Side-chain substitutions in a minibinder against an Enterobacterales pathogenicity island protein

Target sequence: MKNKPVIGISECLTGAAVRFDGGHKRMDFVMNSLAPWVTYKTICPEVAIGLPVPRPALRLIQTTSGDIRMRYSHAPYDDITDKNECFCRFGFCQRMGELAGFIVCAKSPSCGMERVRLYDEKGNRGRKAGTGLFTAAMMAKYPWLRWKKMVACTIRYYARILSNASSH

Starting binder sequence: QKFKFTEEEAEILFFILRETFKRRGKENGEGEKEFEELFNALMKSSSTESFQSAYQKILAFMKKLLQ

Helix 1 of the 67-residue binder lies across a hydrophobic site formed by target Ile7, Phe29, Leu34, Trp37 and Val38, with Pro5 toward one end and Arg146 and Lys148 along the edge. Binder helix 3 also reaches target Trp37. All structures and binding outcomes here are predictions, with no measured affinities behind them.

Each mutant is compared with the template, the best design so far, which stays in place unless a replacement is stated. Substituted residues belong to the binder, and the residues they contact belong to the target.

1. Glu8Val and Ile58Gln alter a glutamate resting against target Lys149 and a helix 3 residue with no stable contact. The mutant scores below the template. It has no reliable pose, so contacts cannot explain the result, though losing an acid beside a lysine may contribute.

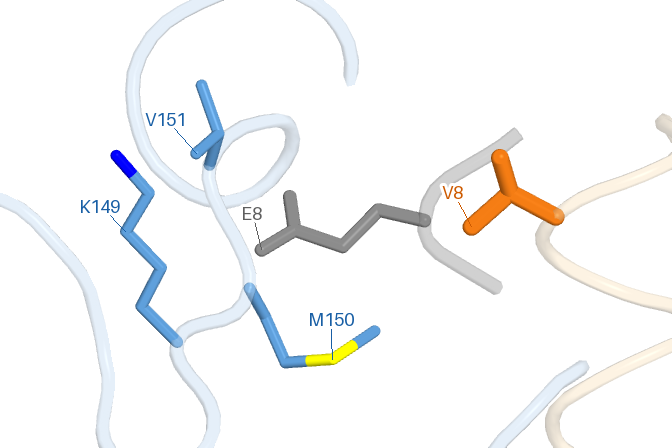
Glu8Val overlaid on the template's pose near target Lys149, Met150 and Val151, with the old side chain gray, the new one orange and target residues blue. Only one of the repeated predictions is pictured each time, with dashes for its possible hydrogen bonds; only those that persist from model to model count as bonds in the text.

2. Glu11Pro replaces the salt-bridge partner of target Lys148, and Leu17Asn replaces a contact with Trp37. Predicted binding is greatly reduced, and the binder cannot be placed with confidence. Either could be responsible: proline disrupts helical hydrogen bonding, and asparagine is a polar substitute for a hydrophobic contact.

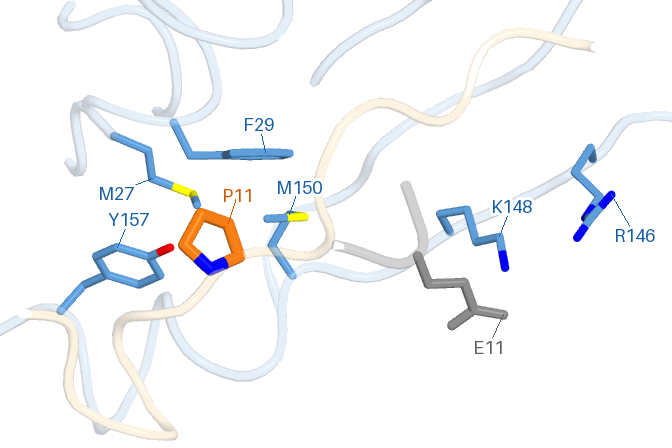
Glu11Pro overlaid on the template's pose near target Arg146, Lys148 and Met150.

3. Glu8Trp and Glu9Arg change the contacts with target Lys149 and Phe29, while Leu66Phe and Gln67His change residues that graze Met1. This combination scores far below the template and yields no dependable pose. Removing two acids and adding a base may suit the lysine-bearing site poorly.

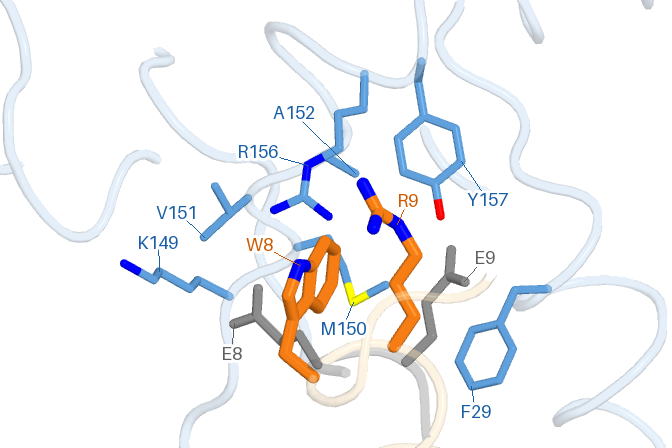
Glu8Trp and Glu9Arg overlaid on the template's pose near target Phe29, Lys149 and Arg156.

4. Thr20Asn changes a residue hydrogen-bonded to the backbone of target Trp37, and Lys63Arg changes one with no lasting contact. Predicted binding is improved, and both enter the template. In a shifted pose, Asn20 keeps the hydrogen bond and also lies against Trp37, which Arg63 just brushes. Fuller coverage of the tryptophan may explain the gain.

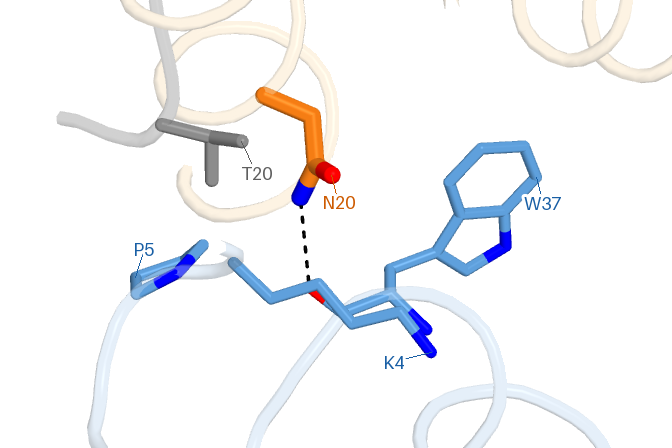
Thr20Asn with target Lys4, Pro5 and Trp37.

5. Phe5Val shrinks a contact with target Phe29 and Ser33, and Ile16Val shortens one with Ile7, Leu34, Trp37 and Val38. Predicted binding is essentially unchanged, and neither is kept. Val5 only skims Phe29 and Val16 loses Ile7, but binder Ile12 now reaches target Ile103 and binder Arg24 reaches target Asn3, perhaps compensating.

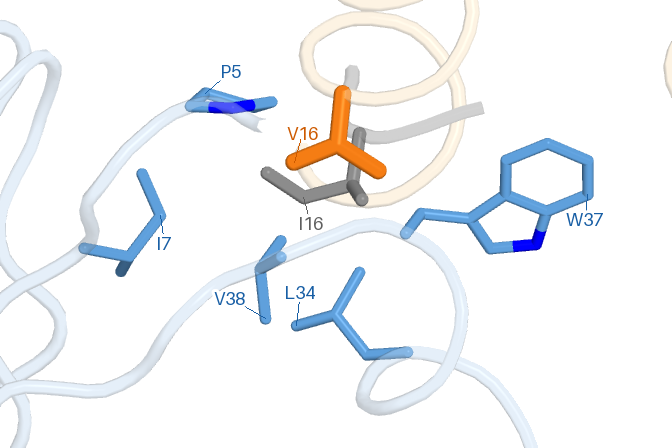
Ile16Val with target Ile7, Leu34, Trp37 and Val38.

6. Phe5Leu, Phe15Met, Lys22Leu and Leu66Ile come together. Phe5 touches target Phe29 and Ser33, Phe15 touches Arg146, Leu66 now meets Trp37, and Lys22 has no regular partner. The set is predicted to weaken binding. As the pose moves, Met15 adds Lys148, but Leu5 loses Ser33 and Ile66 leaves Trp37, losses that may outweigh the addition.

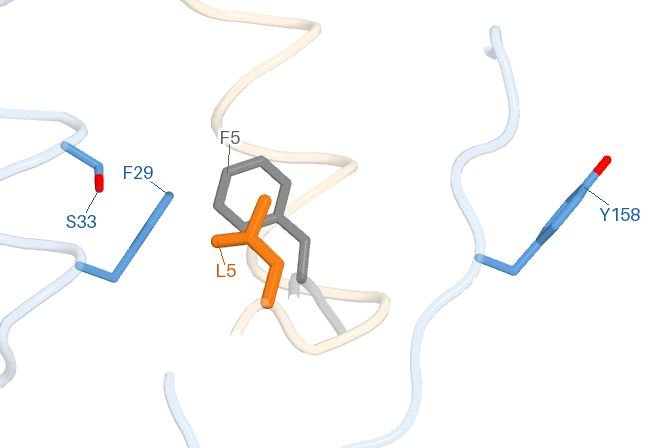
Phe5Leu with target Phe29, Ser33 and Tyr158.

7. Ile12Met alters a residue touching target Phe29, Leu34, Lys148 and Met150, and Ile16Val again trims the neighbor of Ile7, Leu34, Trp37 and Val38. The pair scores above the template and replaces it. The binder resettles, with Met12 against Phe29, Leu34 and Ile103, and Val16 against Leu34 and Val38. Flexible methionine may fit this hydrophobic floor better than branched isoleucine, though it is not tested alone.

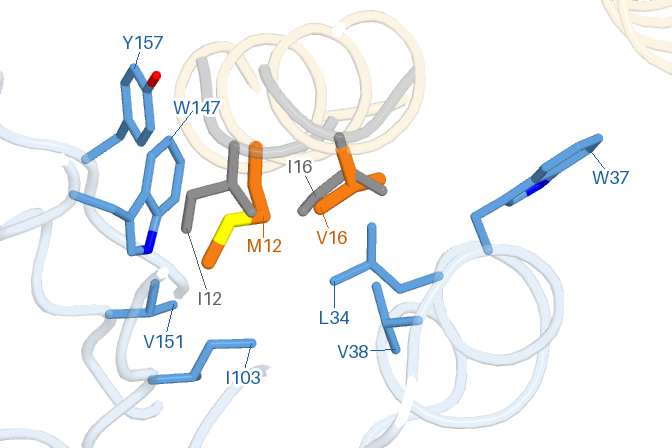
Ile12Met and Ile16Val with target Leu34, Trp37, Val38 and Ile103.

8. Phe15Tyr adds a hydroxyl to a ring now against target Trp147. Arg23Leu replaces a residue that touches Asn3 and Pro5 and hydrogen-bonds through its backbone to Lys2. Predicted binding is reduced. In the altered pose, Tyr15 meets Arg146 and bonds to the Ala100 backbone, while Leu23 covers Asn3, Lys4 and Pro5 without the Lys2 bond. These exchanges do not clearly explain the decline.

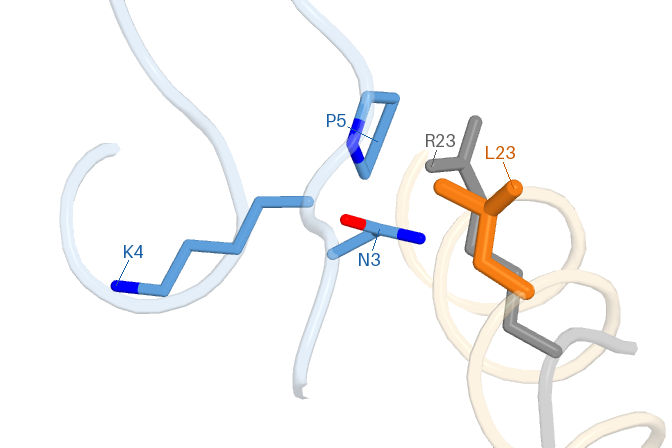
Arg23Leu with target Asn3, Lys4 and Pro5.

9. Phe15Leu and Glu19Phe change the contacts with target Trp147 and Pro5, respectively. The mutant scores below the template. The pose shifts and Phe19 stays on Pro5, but Leu15 finds no stable partner and binder Arg23 slips off Pro5. Position 15 may need more reach than leucine offers.

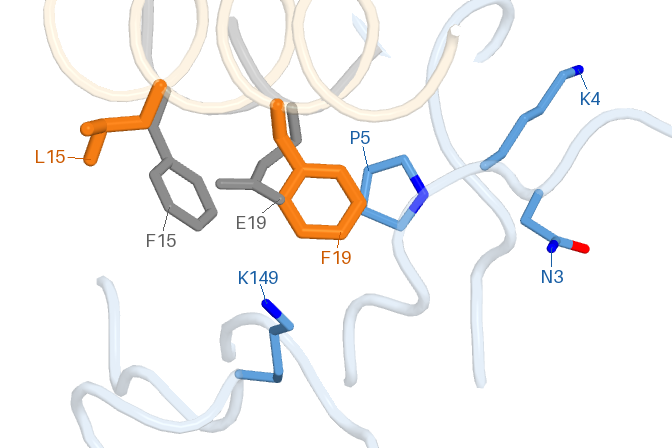
Phe15Leu and Glu19Phe near target Lys4, Pro5 and Lys149, with the template overlaid on the mutant's pose.

10. Glu8Arg, Glu9His, Glu11Ala and Glu19Arg replace four acids. Glu9 touches target Phe29 and Glu19 touches Pro5, while the other two currently lack stable contacts. A large loss of binding is predicted, with no trustworthy pose. The swing toward positive charge plausibly conflicts with the site's lysines and arginine.

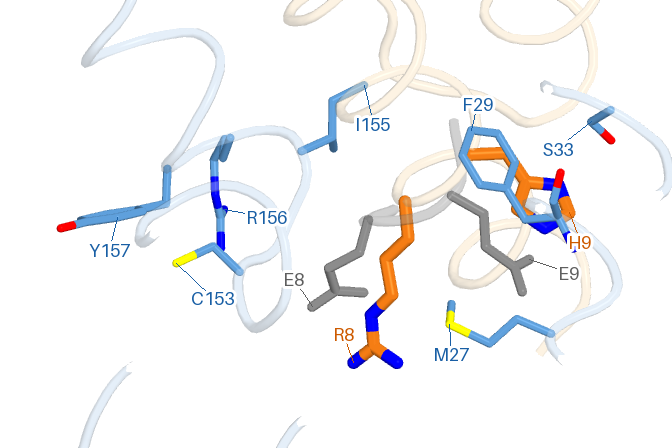
Glu8Arg and Glu9His near target Phe29, Cys153 and Arg156.

11. Glu9Arg reverses the charge beside target Phe29, and Arg23Gln changes the residue meeting Lys2, Asn3 and Pro5. Predicted binding is sharply reduced, and the pose is uncertain. Glu9Arg is shared with mutant 3, which casts suspicion on it without isolating its effect.

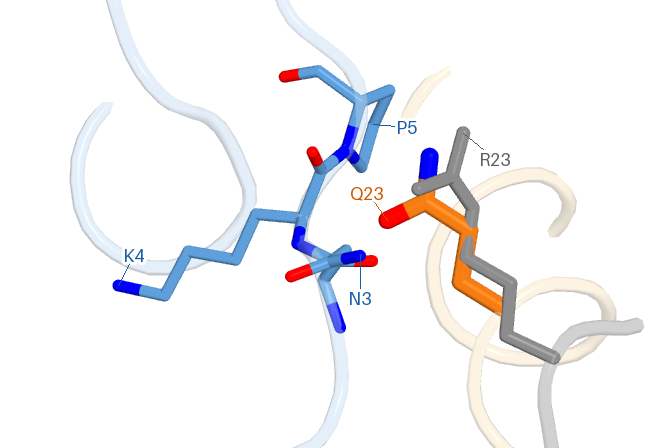
Arg23Gln overlaid on the template's pose near target Asn3, Lys4 and Pro5.

12. Leu13Phe enlarges a contact with target Phe29 and Leu34, and Leu17Met changes one with Trp37. Together they are predicted to strengthen binding, and both are carried forward. After a shift in pose, Phe13 lies against Phe29 and Met17 against Trp37, which binder Val16 regains and Asn20 no longer leans on. Pairing aromatic rings and fitting a pliable sulfur-containing chain against tryptophan could both help.

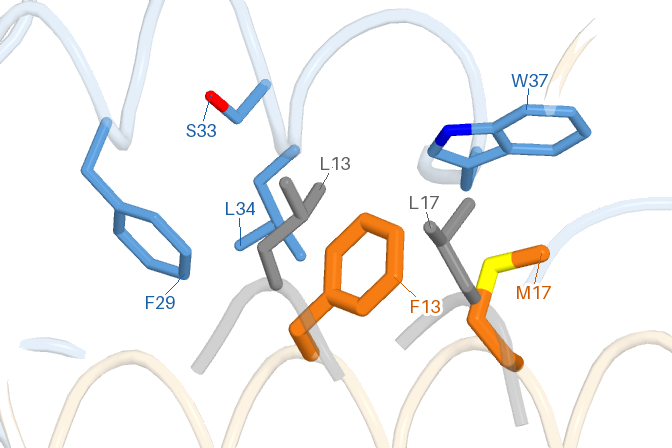
Leu13Phe and Leu17Met with target Phe29, Leu34 and Trp37.

13. Lys4Gln, Glu8Asp, Arg23Leu and Leu59Val are combined. Binder Lys4 has no stable contact, Glu8 now touches target Cys153, Arg23 lies along target Asn3, Lys4 and Pro5, and Leu59 meets Trp37. The mutant scores above the template and succeeds it. In the new pose, Asp8 forms a salt bridge with Lys148, Leu23 and Val59 keep their predecessors' partners, and binder Asn20 gains Pro5. The bridge and the lower positive charge are plausible contributors. Arg23Leu also appears in mutant 8, so its value may depend on context.

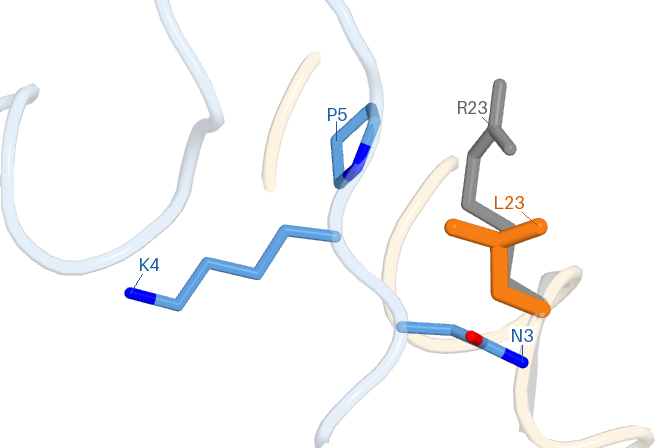
Arg23Leu near target Asn3, Lys4 and Pro5, with the template overlaid on the mutant's pose.

14. Phe3Leu, Met12Phe, Phe13Leu and Val59Ile come next. Phe3 has no regular partner, Met12 spans target Ile7, Phe29, Ile103, Lys148 and Met150, Phe13 meets Phe29, and Val59 meets Trp37. Predicted binding is reduced. The pose moves and Phe12 trades Phe29 for Leu34 and Arg146, while Leu13 and Ile59 retain the old partners. Thinner coverage of Phe29 may be the cost.

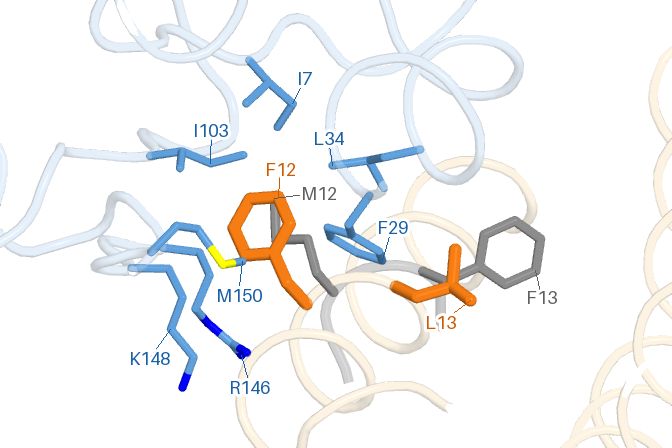
Met12Phe and Phe13Leu with target Ile7, Phe29, Leu34 and Ile103.

15. Phe15Tyr, Arg24Asn, Phe35Leu and Tyr55His span all three helices. Phe15 touches target Ala100 and Arg146, Arg24 and Tyr55 hydrogen-bond to the backbones of Asn3 and Ser33, respectively, and Phe35 makes no stable contact. The mutant scores about level with the template and is not adopted. In a shifted pose, Asn24 keeps the Asn3 bond and Tyr15 bonds to the Ala100 backbone, but His55 loses Ser33. Gains and losses may cancel.

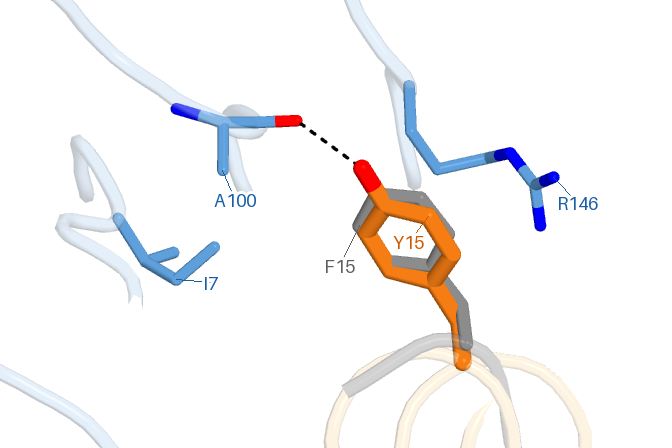
Phe15Tyr with target Ile7, Ala100 and Arg146.

16. Met12Phe revisits the residue spanning target Ile7, Phe29, Ile103, Lys148 and Met150, and Leu23Phe enlarges the one along Asn3, Lys4 and Pro5. Predicted binding is little changed, so the template stays. Phe12 contacts Ile7, Leu34 and Ile103, Phe23 adds Lys2, and binder Phe13 gains Trp37. Both positions appear to accommodate a ring, at least with Phe13 present.

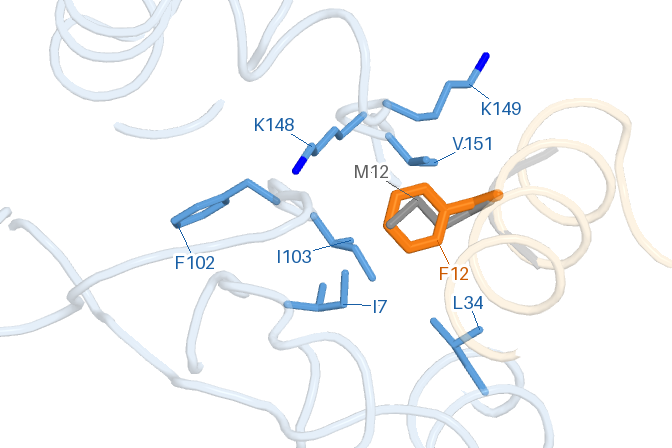
Met12Phe with target Ile7, Leu34, Ile103 and Lys148.

17. Asn20Leu replaces a residue that touches target Pro5 and bonds to the Trp37 backbone, and Leu23Met alters the contact with Asn3, Lys4 and Pro5. The pair leaves predicted binding about the same and is not retained. The pose shifts, Met23 keeps those partners, and Leu20 lies against Lys4, Pro5 and Trp37. Nonpolar contact may offset the hydrogen bonds lost from position 20 and from binder Tyr55.

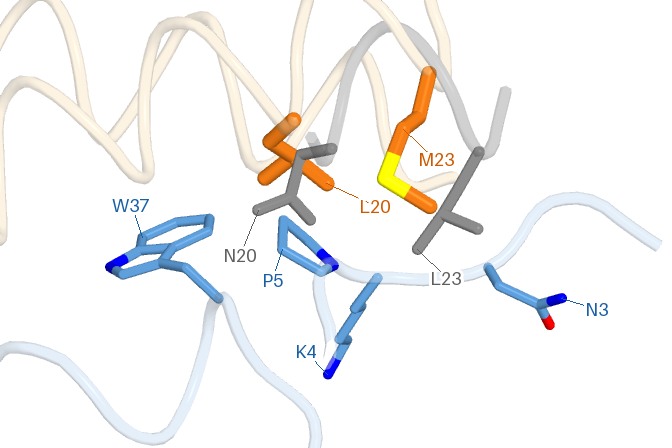
Asn20Leu and Leu23Met near target Lys4, Pro5 and Trp37, with the template overlaid on the mutant's pose.

18. Phe5His changes the ring against target Phe29 and Ser33, and Asp8Tyr replaces an acid paired with Lys148. This mutant scores far below the template. In its shifted pose, His5 merely grazes Ile161, Tyr8 lies against Lys149 and Val151, and binder Glu11 also loses its bridge to Lys148. Giving up both salt bridges and a Phe29 contact probably accounts for much of the drop.

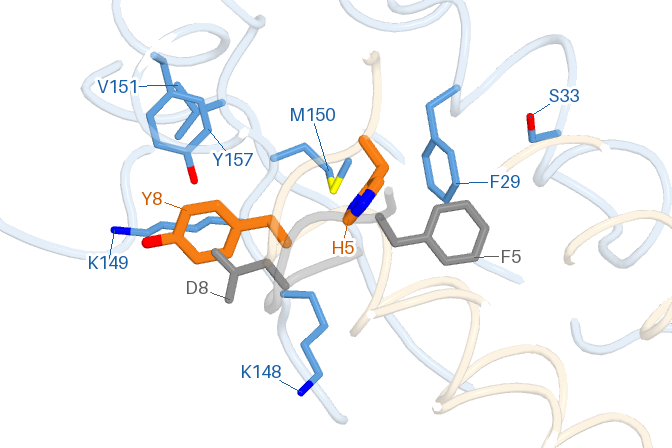
Phe5His and Asp8Tyr with target Phe29, Ser33, Lys148 and Lys149.

19. Glu9Asp, Val16Leu, Leu23Ile and Leu66Asn are made together. Glu9 touches target Phe29, Val16 sits among Ile7, Leu34, Trp37 and Val38, Leu23 lines Asn3, Lys4 and Pro5, and Leu66 skims Trp37. The set is predicted to weaken binding greatly, and no reliable pose emerges. Leucine may fit poorly where the β-branched valine and isoleucine sit well, or aspartate may be too short for Phe29.

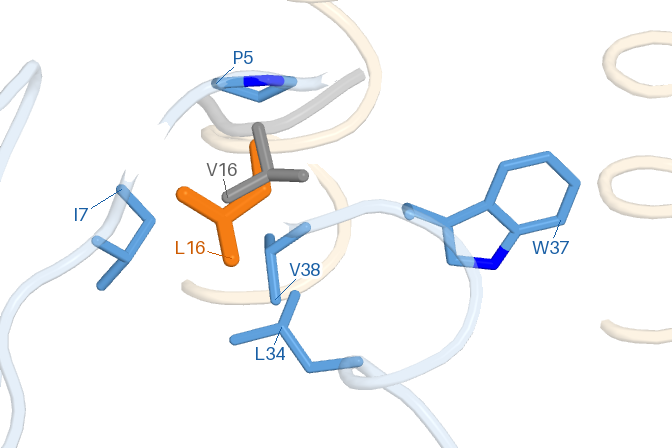
Val16Leu overlaid on the template's pose near target Ile7, Leu34, Trp37 and Val38.

The best design overall is mutant 13, which scores far above the starting binder and has a confidently predicted interface. It carries Lys4Gln, Glu8Asp, Ile12Met, Leu13Phe, Ile16Val, Leu17Met, Thr20Asn, Arg23Leu, Leu59Val and Lys63Arg.

Final binder sequence: QKFQFTEDEAEMFFFVMRENFKLRGKENGEGEKEFEELFNALMKSSSTESFQSAYQKIVAFMRKLLQ

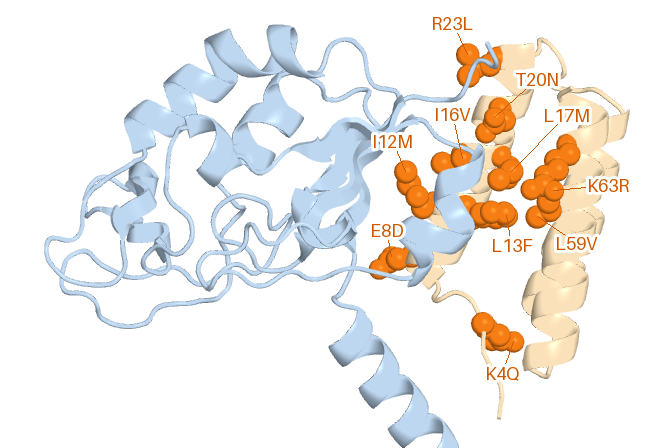
The final complex, with the target pale blue, the binder pale orange and side chains that differ from the start as orange spheres.

Because every mutant combines substitutions, the preferences of single positions remain inferences. The predictions favor a hydrophobic face on binder helix 1: flexible Met12 reaching target Ile7 and Ile103, aromatic Phe13 beside target Phe29, and compact, β-branched Val16 among target Leu34, Trp37 and Val38. Binder Phe5 and Glu9 also cover Phe29, while binder Met17, Val59 and Met62 gather around Trp37.

Around this core, they favor acids at binder positions 8 and 11 to pair with target Lys148, and an aromatic ring at 15 beside target Arg146. Binder Asn20, Arg24 and Tyr55 hydrogen-bond to the target backbone, though some of these bonds appear exchangeable for other contacts. Near target Pro5, binder Glu19 is retained, and position 23 accepts leucine, methionine or phenylalanine.

The predictions disfavor combinations that strip acids from helix 1 or add positive charge there, and every mutant that alters Glu9 scores far lower, even with aspartate. Proline within that helix, a small polar residue at 17, leucine at 16 and loss of the ring at 15 likewise appear only in mutants with reduced predicted binding.